The target is a cyanovirin-N domain-containing protein from a fungus of the order Mycosphaerellales, and the site is a patch of strands and adjoining loops.

Target sequence: MAGNFHGSSRNVYLDGRSTLVAECADVNGHHHRTAIDLNDCLTNTNGSLHWARGGNFAASARHIQLFDNGNGLEAELGDGRGGWKHNRINLNERISNDNGRLVML

Starting antibody Fv: VH: QVQLQQPGAELVKPGASVRLSCKASGYTSPNYDIYWVRQRPGQGLQSIGGIEVDNGLTNFNERFKTKATLTVDKSSSIAYLQLNSLTSEDSAVYYCTRDDIDSPVLIFDYWGQGTLVTVSA VL: DIQMTQTTSSLSASLGDRVTISCRASQDILDYFNWYQQKPDGTVKLLIYYTSRLQSGVSSRFSGSGSGTDYSLTIKNLEQEDIATYFCQQHQDFPLTFGGGTKLEIK

In silico complex, binder last:
Amino acid sequence: MAGNFHGSSRNVYLDGRSTLVAECADVNGHHHRTAIDLNDCLTNTNGSLHWARGGNFAASARHIQLFDNGNGLEAELGDGRGGWKHNRINLNERISNDNGRLVML
Amino acid sequence: QVQLQQPGAELVKPGASVRLSCKASGYTSPNYDIYWVRQRPGQGLQSIGGIEVDNGLTNFNERFKTKATLTVDKSSSIAYLQLNSLTSEDSAVYYCTRDDIDSPVLIFDYWGQGTLVTVSA
Amino acid sequence: DIQMTQTTSSLSASLGDRVTISCRASQDILDYFNWYQQKPDGTVKLLIYYTSRLQSGVSSRFSGSGSGTDYSLTIKNLEQEDIATYFCQQHQDFPLTFGGGTKLEIK
């Protein structure tokens, strides 16, 4: 499985609108507080959430939260026509723990 | 201390229009939508539609698209529901409520007291 | 439109009872689901949001549960102040829709 950050992390939460924060275990089992800005990871394409570096998804999003104990992100995304669409994405698809540090693969 | 203030009642004649107000106060942020909900006597709650306060964009329940117009005066924090071509079928209580778009999910956490509209010859 | 169905339109119970009010959606609404209380004077208040989260200031005698299309509100140790009509609401898709309401009376 790609990313899989959640399997070696604890105390996962969203700080503000887009910053994923977790305590991630390093190779020695020690946990480090680390963060990744999901605006650098996700984009909105016409009301649909997709992985993209520098995508700045939150600029056209509302009602943003983590779900499934921090495994997932959900938000309403603007469709460019005045509509808002619910989206869910599994962060484990591309967010990984690299020796105690959150990264996007 | 968030409050949505509505006038208590409006008496109007068939065929006329009425404009209902909803004044928001106690908010620290302009990031909210105002929604309108109708309740006919002895009936349940029925969504009319909502308006985004920051840009005036609306999302209507289709059955109200021709009956109702939503507007907002951002500088005074007053949202308006205009009802056109009134008939006795429009006699109801009309609530306003709000959704803080920065909350994690959509909730109608504050409600106005409602305006009773009576359409009578 | 997503239809929300509360098949029980009214319900009588005794002080101290436990009651459960059900609500069914016409399609999966992914926990985008709230409960509201309307007092006899018309005052409306949020009780439960996102299926099971208790709104601040609401008694812990209220709880919500469900998933998919089937949701419920449970009220424990009924008190006189619980006389009200209870409405479910979905916010998965527009238009936002409410159930028909369940009127609770204390006998």
């Amino acid at each position: 499985m790609a990313g899989n950050f959640h399997g070696s992390s604890r105390n996962v939460y969203l700080d503000g609108r887009s910053t994923l924060v977790a305590e991630c275990a390093d190779v020695n089992g020690h946990h480090h507080r680390t963060a990744i800005d999901l605006n650098d990871c996700l984009t909105n394409t016409n009301g649909s959430l997709h992985w993209a570096r520098g995508g700045n998804f939150a600029a056209s999003a509302r009602h943003i939260q983590l779900f499934d104990n921090g495994n997932g992100l959900e938000a309403e995304l603007g469709d460019g026509r005045g509509g808002w669409k619910h989206n869910r994405i599994n962060l484990n698809e591309r967010i990984s723990n690299d020796n105690g540090r959150l990264v996007m693969l | 201390q968030v409050q949505l203030q509505q006038p208590g009642a409006e008496l109007v004649k068939p065929g006329a229009s009425v404009r209902l107000s909803c004044k928001a106060s106690g908010y620290t942020s302009p990031n909210y939508d105002i929604y309108w909900v109708r309740q006919r006597p002895g009936q349940g709650l029925q969504s009319i539609g909502g308006i985004e306060v920051d840009n005036g964009l609306t999302n209507f329940n289709e059955r109200f698209k021709t009956k109702a117009t939503l507007t907002v005066d951002k500088s005074s924090s007053i949202a308006y529901l205009q009802l056109n071509s009134l008939t006795s079928e429009d006699s109801a209580v009309y609530y306003c409520t709000r959704d803080d778009i920065d909350s994690p999910v959509l909730i109608f956490d504050y409600w106005g007291q409602g305006t009773l509209v009576t359409v009578s010859a | 439109d997503i239809q929300m169905t509360q098949t029980t339109s009214s319900l009588s119970a005794s002080l101290g009872d436990r009651v459960t009010i059900s609500c069914r959606a016409s399609q999966d609404i992914l926990d985008y689901f709230n409960w509201y209380q309307q007092k006899p004077d018309g005052t409306v208040k949020l009780l439960i949001y996102y299926t099971s989260r208790l709104q601040s200031g609401v008694s812990s005698r209220f709880s919500g549960s469900g998933s998919g299309t089937d949701y419920s509100l449970t009220i424990k140790n009924l008190e006189q102040e619980d006389i009200a009509t209870y409405f479910c609401q979905q916010h998965q898709d527009f238009p936002l829709t409410f159930g028909g309401g369940t009127k609770l009376e204390i006998k």

The site includes Arg17, Arg62, His63, Arg81 and Gly82 in loops, and Gln65, Glu74, Glu76, Trp84, His86 and Arg88 in strands. Antibody residues carry H: (heavy) or L: (light), target residues have no prefix, and numbering is sequential along each chain. All structures and changes in binding are predictions, not measurements. Each variant is compared with the working design, the best so far, and replaces it only by ranking better.

Proline in place of H:Ile101, in CDR-H3, leaves the ranking essentially unchanged. Like isoleucine, it rests against Arg62 and makes a main-chain hydrogen bond with His63. The starting design is retained.

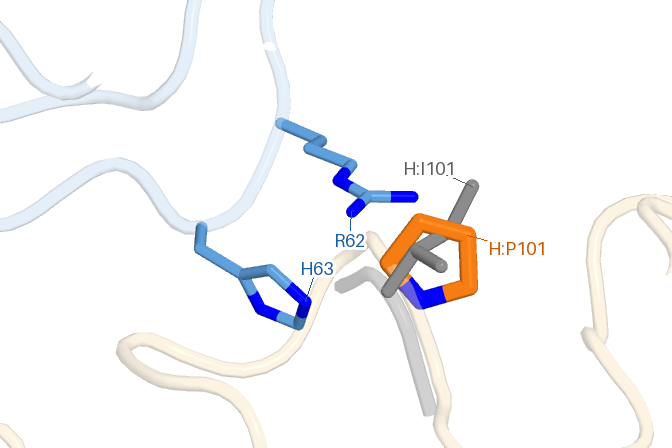
Proline in place of H:Ile101 near Arg62 and His63, with the old side chain gray, the new one orange and target residues blue. These views use one predicted model apiece and draw its polar contacts as dashes; the text counts only contacts that most of the models share.

The same proline, with glutamate in place of H:Asp33 and arginine in place of L:Gln92, ranks better and becomes the working design. Each position keeps its contacts, including the salt bridge from H:Glu33 to Arg62. The gains lie elsewhere: H:Glu52 packs against Trp84, H:Leu57 meets Arg81, and H:Ser103 adds a hydrogen bond to His63. The longer acid may let the heavy chain settle differently, though this variant isolates no substitution.

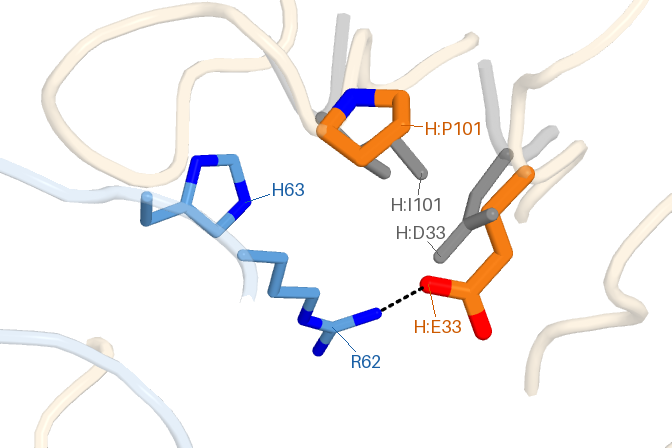
Proline in place of H:Ile101 and glutamate in place of H:Asp33, with Arg62 and His63.

With glutamate in place of H:Pro104, the design ranks worse. Packing against Gln65 persists, but H:Leu57 loses Arg81. Proline restricts the backbone, so its removal may loosen CDR-H3, while the added charge finds no partner.

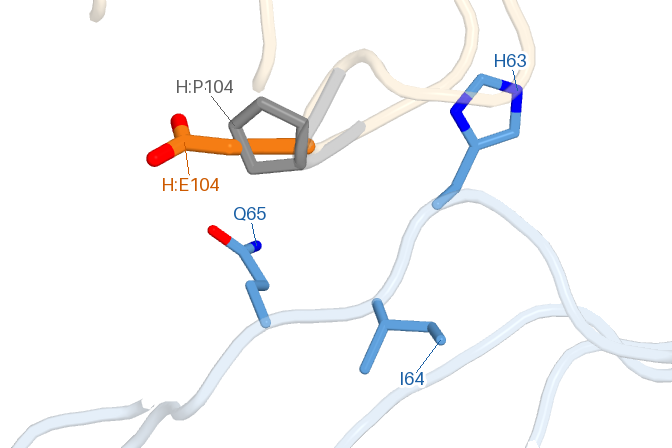
Glutamate in place of H:Pro104, beside His63, Ile64 and Gln65.

Restoring isoleucine in place of H:Pro101 ranks far worse. Local contacts hold and L:Tyr32 gains a hydrogen bond to His86, but H:Glu52 leaves Trp84 for a salt bridge with Arg62, and H:Leu57 loses Arg81. Proline, neutral at first, thus appears to matter once H:Glu33 and L:Arg92 are present, perhaps by fixing the loop's shape.

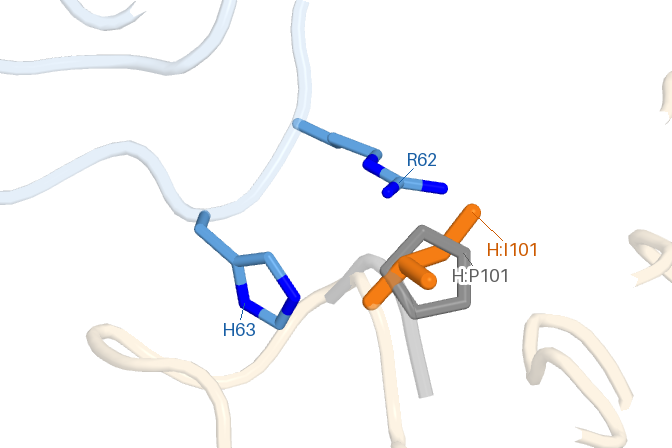
Isoleucine in place of H:Pro101, beside Arg62 and His63.

A variant with phenylalanine in place of H:Leu57, arginine in place of H:Pro101 and glycine in place of H:Asp102 ranks far worse. No reliable pose emerges, so explanations rest on the old contacts. It removes the acid paired with Arg17, puts a positive charge beside Arg62 and enlarges the side chain against Arg81 and Gly82.

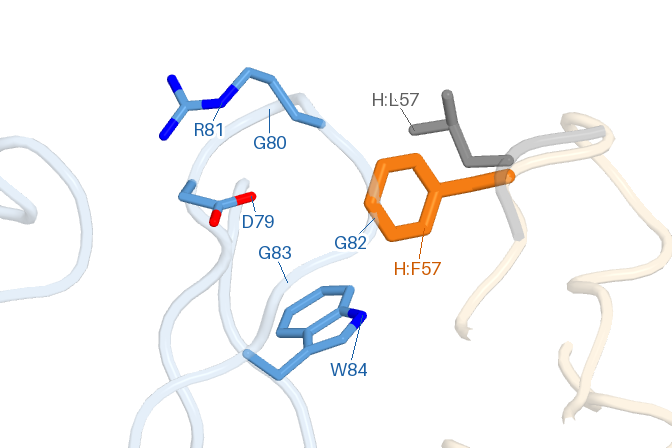
Phenylalanine in place of H:Leu57, laid onto the earlier pose near target residues Asp79 to Trp84.

Isoleucine in place of H:Thr58, threonine in place of H:Pro104 and proline in place of H:Leu106 together rank far worse. The model cannot place this antibody confidently. H:Thr58 only grazed the target, whereas the others packed against Gln65 and His63, so relocating a proline within CDR-H3 is a plausible cause.

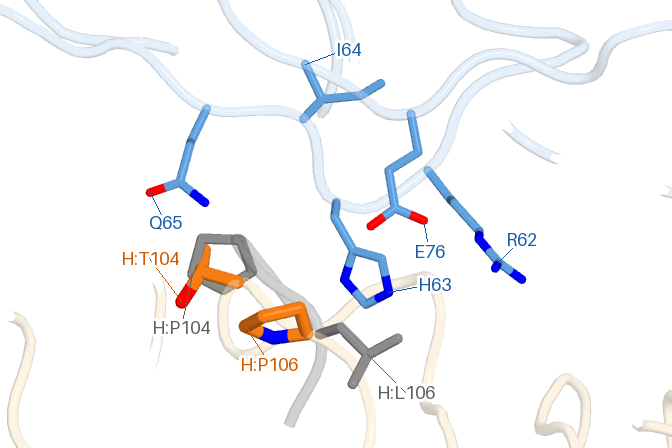
Proline in place of H:Leu106 and threonine in place of H:Pro104, with Arg62 to Gln65 and Glu76.

The ranking is also far worse with aspartate in place of H:Thr58, glycine in place of H:Asp100 and histidine in place of H:Ser103. The pose is uncertain. Of the original residues, only serine hydrogen-bonded to His63; a ring may not fit there, and glycine may slacken the loop.

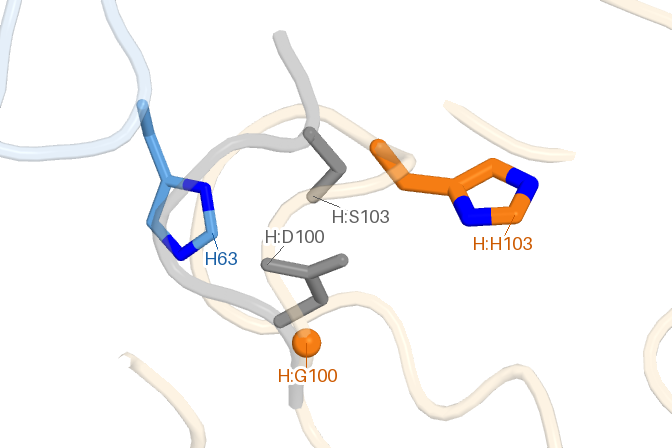
Histidine in place of H:Ser103 and glycine in place of H:Asp100, laid onto the earlier pose near His63.

Combining asparagine in place of H:Glu33, tyrosine in place of H:Leu57 and lysine in place of H:Asp99 ranks far worse. No dependable structure results. The acids that engaged Arg62 and His63 are gone, and lysine probably suits this basic patch poorly.

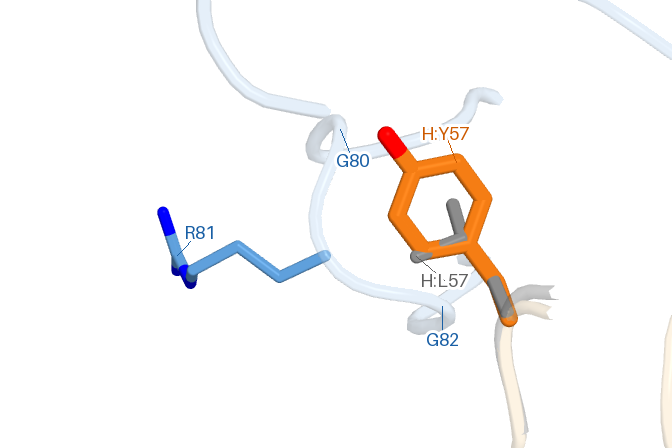
Tyrosine in place of H:Leu57, laid onto the earlier pose near Gly80, Arg81 and Gly82.

Tryptophan in place of H:Asp102, leucine in place of L:Tyr32 and asparagine in place of L:Arg92 give a design that ranks worse. The Arg17 salt bridge becomes simple packing, leucine keeps His86 but loses Glu74, and asparagine only brushes His86. L:Leu30 and L:Phe94 gain packing on Arg88 and Trp84, while H:Glu52 and H:Leu57 lose Trp84 and Arg81.

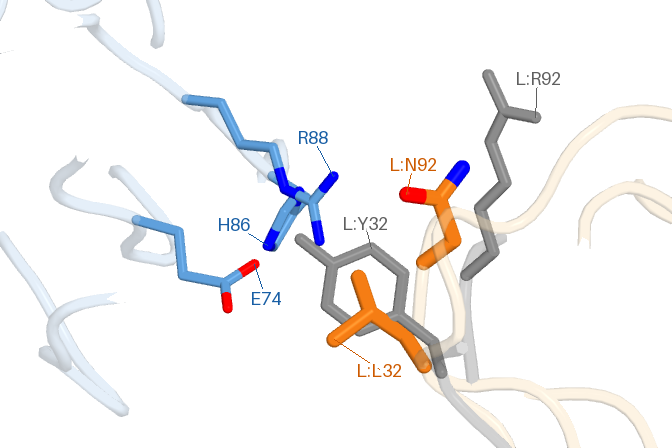
Leucine in place of L:Tyr32 and asparagine in place of L:Arg92, with Glu74, His86 and Arg88.

With phenylalanine in place of H:Leu57, glutamine in place of H:Pro104 and phenylalanine in place of L:Tyr32, the variant ranks far worse. Its placement is unreliable. It gives up the hydroxyl bonded to Glu74, a loop proline and the leucine against Arg81, and their effects cannot be separated.

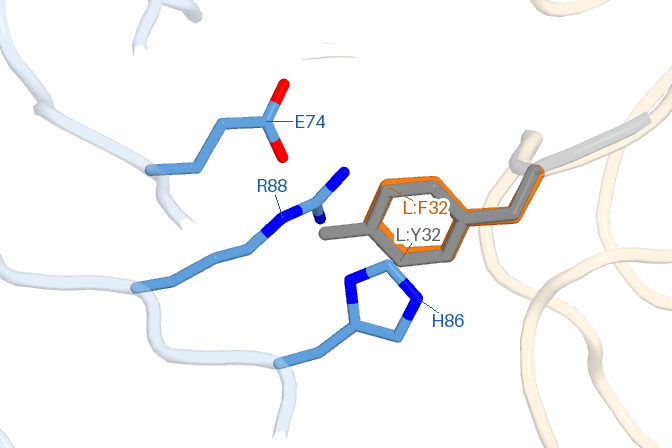
Phenylalanine in place of L:Tyr32, laid onto the earlier pose near Glu74, His86 and Arg88.

On its own, leucine in place of L:Tyr32 ranks better and is carried forward. It packs against His86 and gives up Glu74, while L:His91 and L:Arg92 lose their backbone hydrogen bonds to His86. In exchange, L:Leu30 packs against Arg88 and L:Tyr50 hydrogen-bonds to Gln65. The smaller side chain may let the light chain seat more comfortably. The earlier setback with this leucine therefore probably arose from the accompanying substitutions.

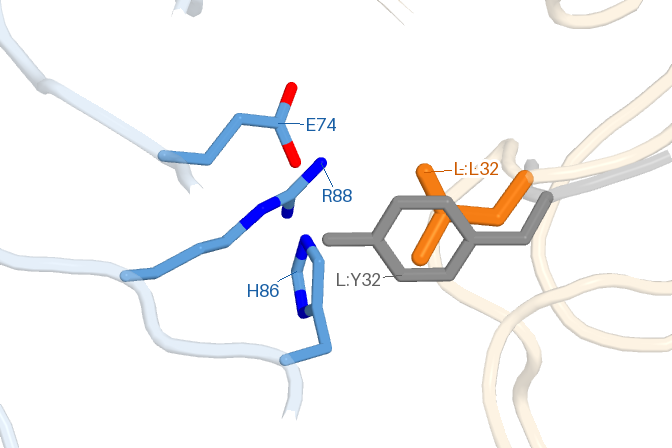
Leucine in place of L:Tyr32, with Glu74, His86 and Arg88.

Threonine in place of H:Val53, serine in place of H:Thr58 and tyrosine in place of L:Phe94 rank better, and all enter the working design. The heavy-chain positions contact the target little or not at all, although nearby H:Asn59 gains a hydrogen bond to the Gly82 backbone. Where phenylalanine made only glancing contact, tyrosine hydrogen-bonds to Arg62 and Glu76 and packs against Glu76 and Trp84. Its hydroxyl, able to donate and accept, is a likely contributor, though not tested alone.

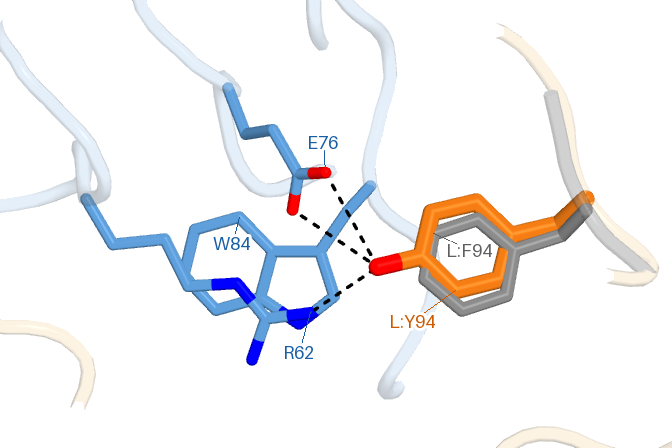
Tyrosine in place of L:Phe94, with Arg62, Glu76 and Trp84.

A design with histidine in place of H:Val105, glutamine in place of L:Leu30 and threonine in place of L:Arg92 ranks far worse. Histidine trades packing on Gln65 for a hydrogen bond, glutamine adds one to His86, and threonine remains marginal. Despite further backbone bonds from CDR-H3, H:Glu52 turns from Trp84 to Arg62 and H:Leu57 loses Arg81, suggesting a less favorable seating.

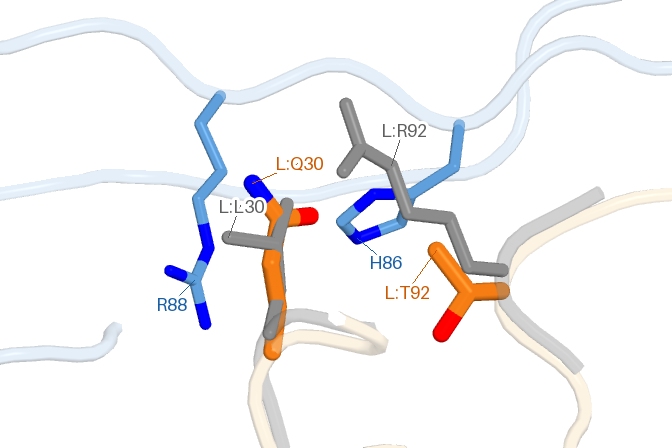
Glutamine in place of L:Leu30 and threonine in place of L:Arg92, with His86 and Arg88.

Alanine in place of H:Leu106 ranks worse. It still touches His63, but the salt bridge from H:Asp102 to Arg17 disappears. Leucine's bulk may brace CDR-H3 as well as cover the histidine.

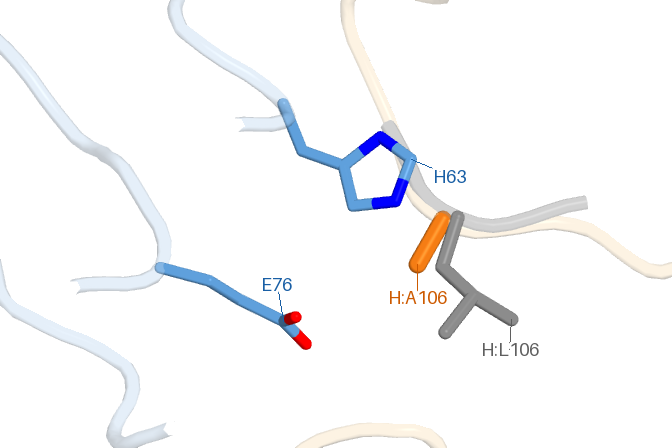
Alanine in place of H:Leu106, with His63 and Glu76.

Together, glutamate in place of H:Asp99, alanine in place of L:Leu30 and phenylalanine in place of L:Tyr94 rank far worse. The longer acid keeps His63 and gains a salt bridge with Arg62, but alanine loses packing on Arg88 and phenylalanine cannot hydrogen-bond to Arg62 or Glu76. H:Glu52 again abandons Trp84 for Arg62, and H:Leu57 loses Arg81.

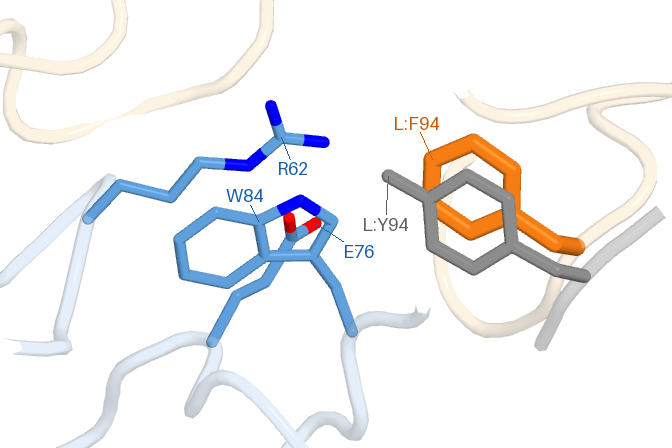
Phenylalanine in place of L:Tyr94, with Arg62, Glu76 and Trp84.

The ranking is worse with glutamine in place of H:Glu52, glycine in place of L:Leu30 and phenylalanine in place of L:Tyr94. Glutamine and phenylalanine pack against Trp84 but lose their predecessors' hydrogen bonds, and glycine holds Arg88 only through backbone. New polar contacts from H:Glu33 to Trp84, and from H:Tyr35 and H:Asp99 to Arg62, apparently do not compensate.

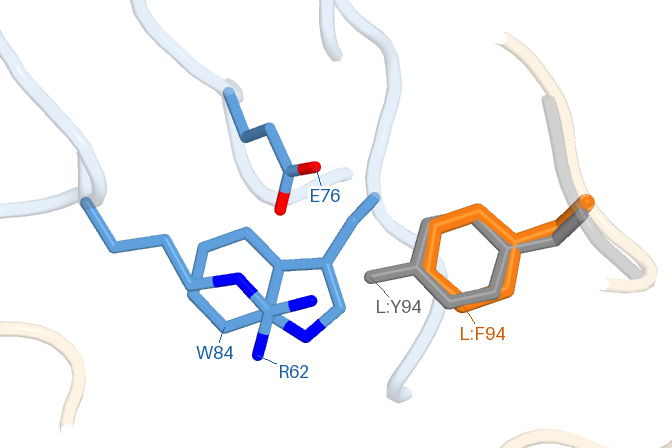
Phenylalanine in place of L:Tyr94, beside Arg62, Glu76 and Trp84.

Glutamine in place of H:Glu33, methionine in place of L:Leu30 and valine in place of L:Tyr94 rank far worse. Methionine preserves the Arg88 contacts, but neutral glutamine forfeits the Arg62 salt bridge and valine makes no lasting contact. These losses around Arg62 are the likelier cause.

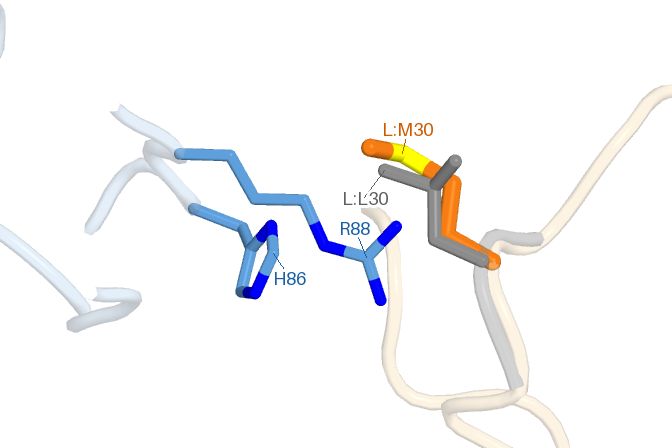
Methionine in place of L:Leu30, with His86 and Arg88.

The best design carries H:Glu33, H:Thr53, H:Ser58, H:Pro101, L:Leu32, L:Arg92 and L:Tyr94. It ranks far better than the start, with a confidently predicted interface.

Final sequence: VH: QVQLQQPGAELVKPGASVRLSCKASGYTSPNYEIYWVRQRPGQGLQSIGGIETDNGLSNFNERFKTKATLTVDKSSSIAYLQLNSLTSEDSAVYYCTRDDPDSPVLIFDYWGQGTLVTVSA VL: DIQMTQTTSSLSASLGDRVTISCRASQDILDLFNWYQQKPDGTVKLLIYYTSRLQSGVSSRFSGSGSGTDYSLTIKNLEQEDIATYFCQQHRDYPLTFGGGTKLEIK

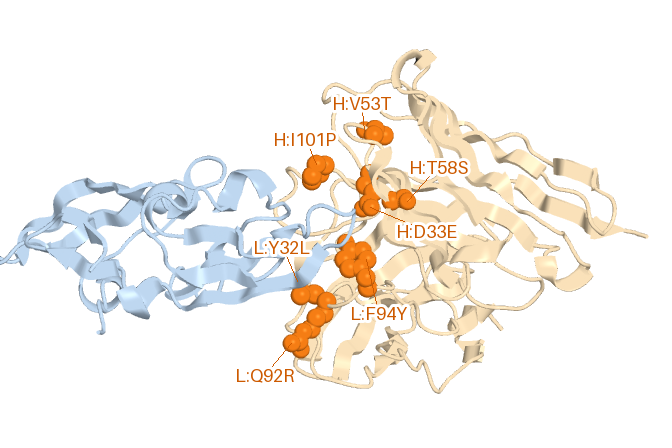
The final complex, with the target pale blue, the antibody pale orange and side chains that differ from the start as orange spheres.

For this target, the predictions favor acids facing the basic loops: H:Glu33 at Arg62, H:Asp99 at His63 and H:Asp102 at Arg17. CDR-H3 should keep its backbone bonds to His63, with H:Pro101, H:Pro104 and the bulky H:Leu106 each supported by a single substitution. In the light chain, the predictions prefer leucine to tyrosine at L:32 against His86. The best design also has L:Leu30 on Arg88, L:Tyr50 bonded to Gln65, Glu74 and Arg88, and L:Tyr94 linking Arg62 and Glu76, a role seen only with the hydroxyl present.

The predictions disfavor removing those acids, placing positive charge near Arg62 and, tentatively, putting an aromatic ring at H:57, although these changes were tried only in combination. Extra hydrogen bonds or salt bridges do not ensure a gain: variants that pull H:Glu52 from Trp84 or H:Leu57 from Arg81 consistently rank worse.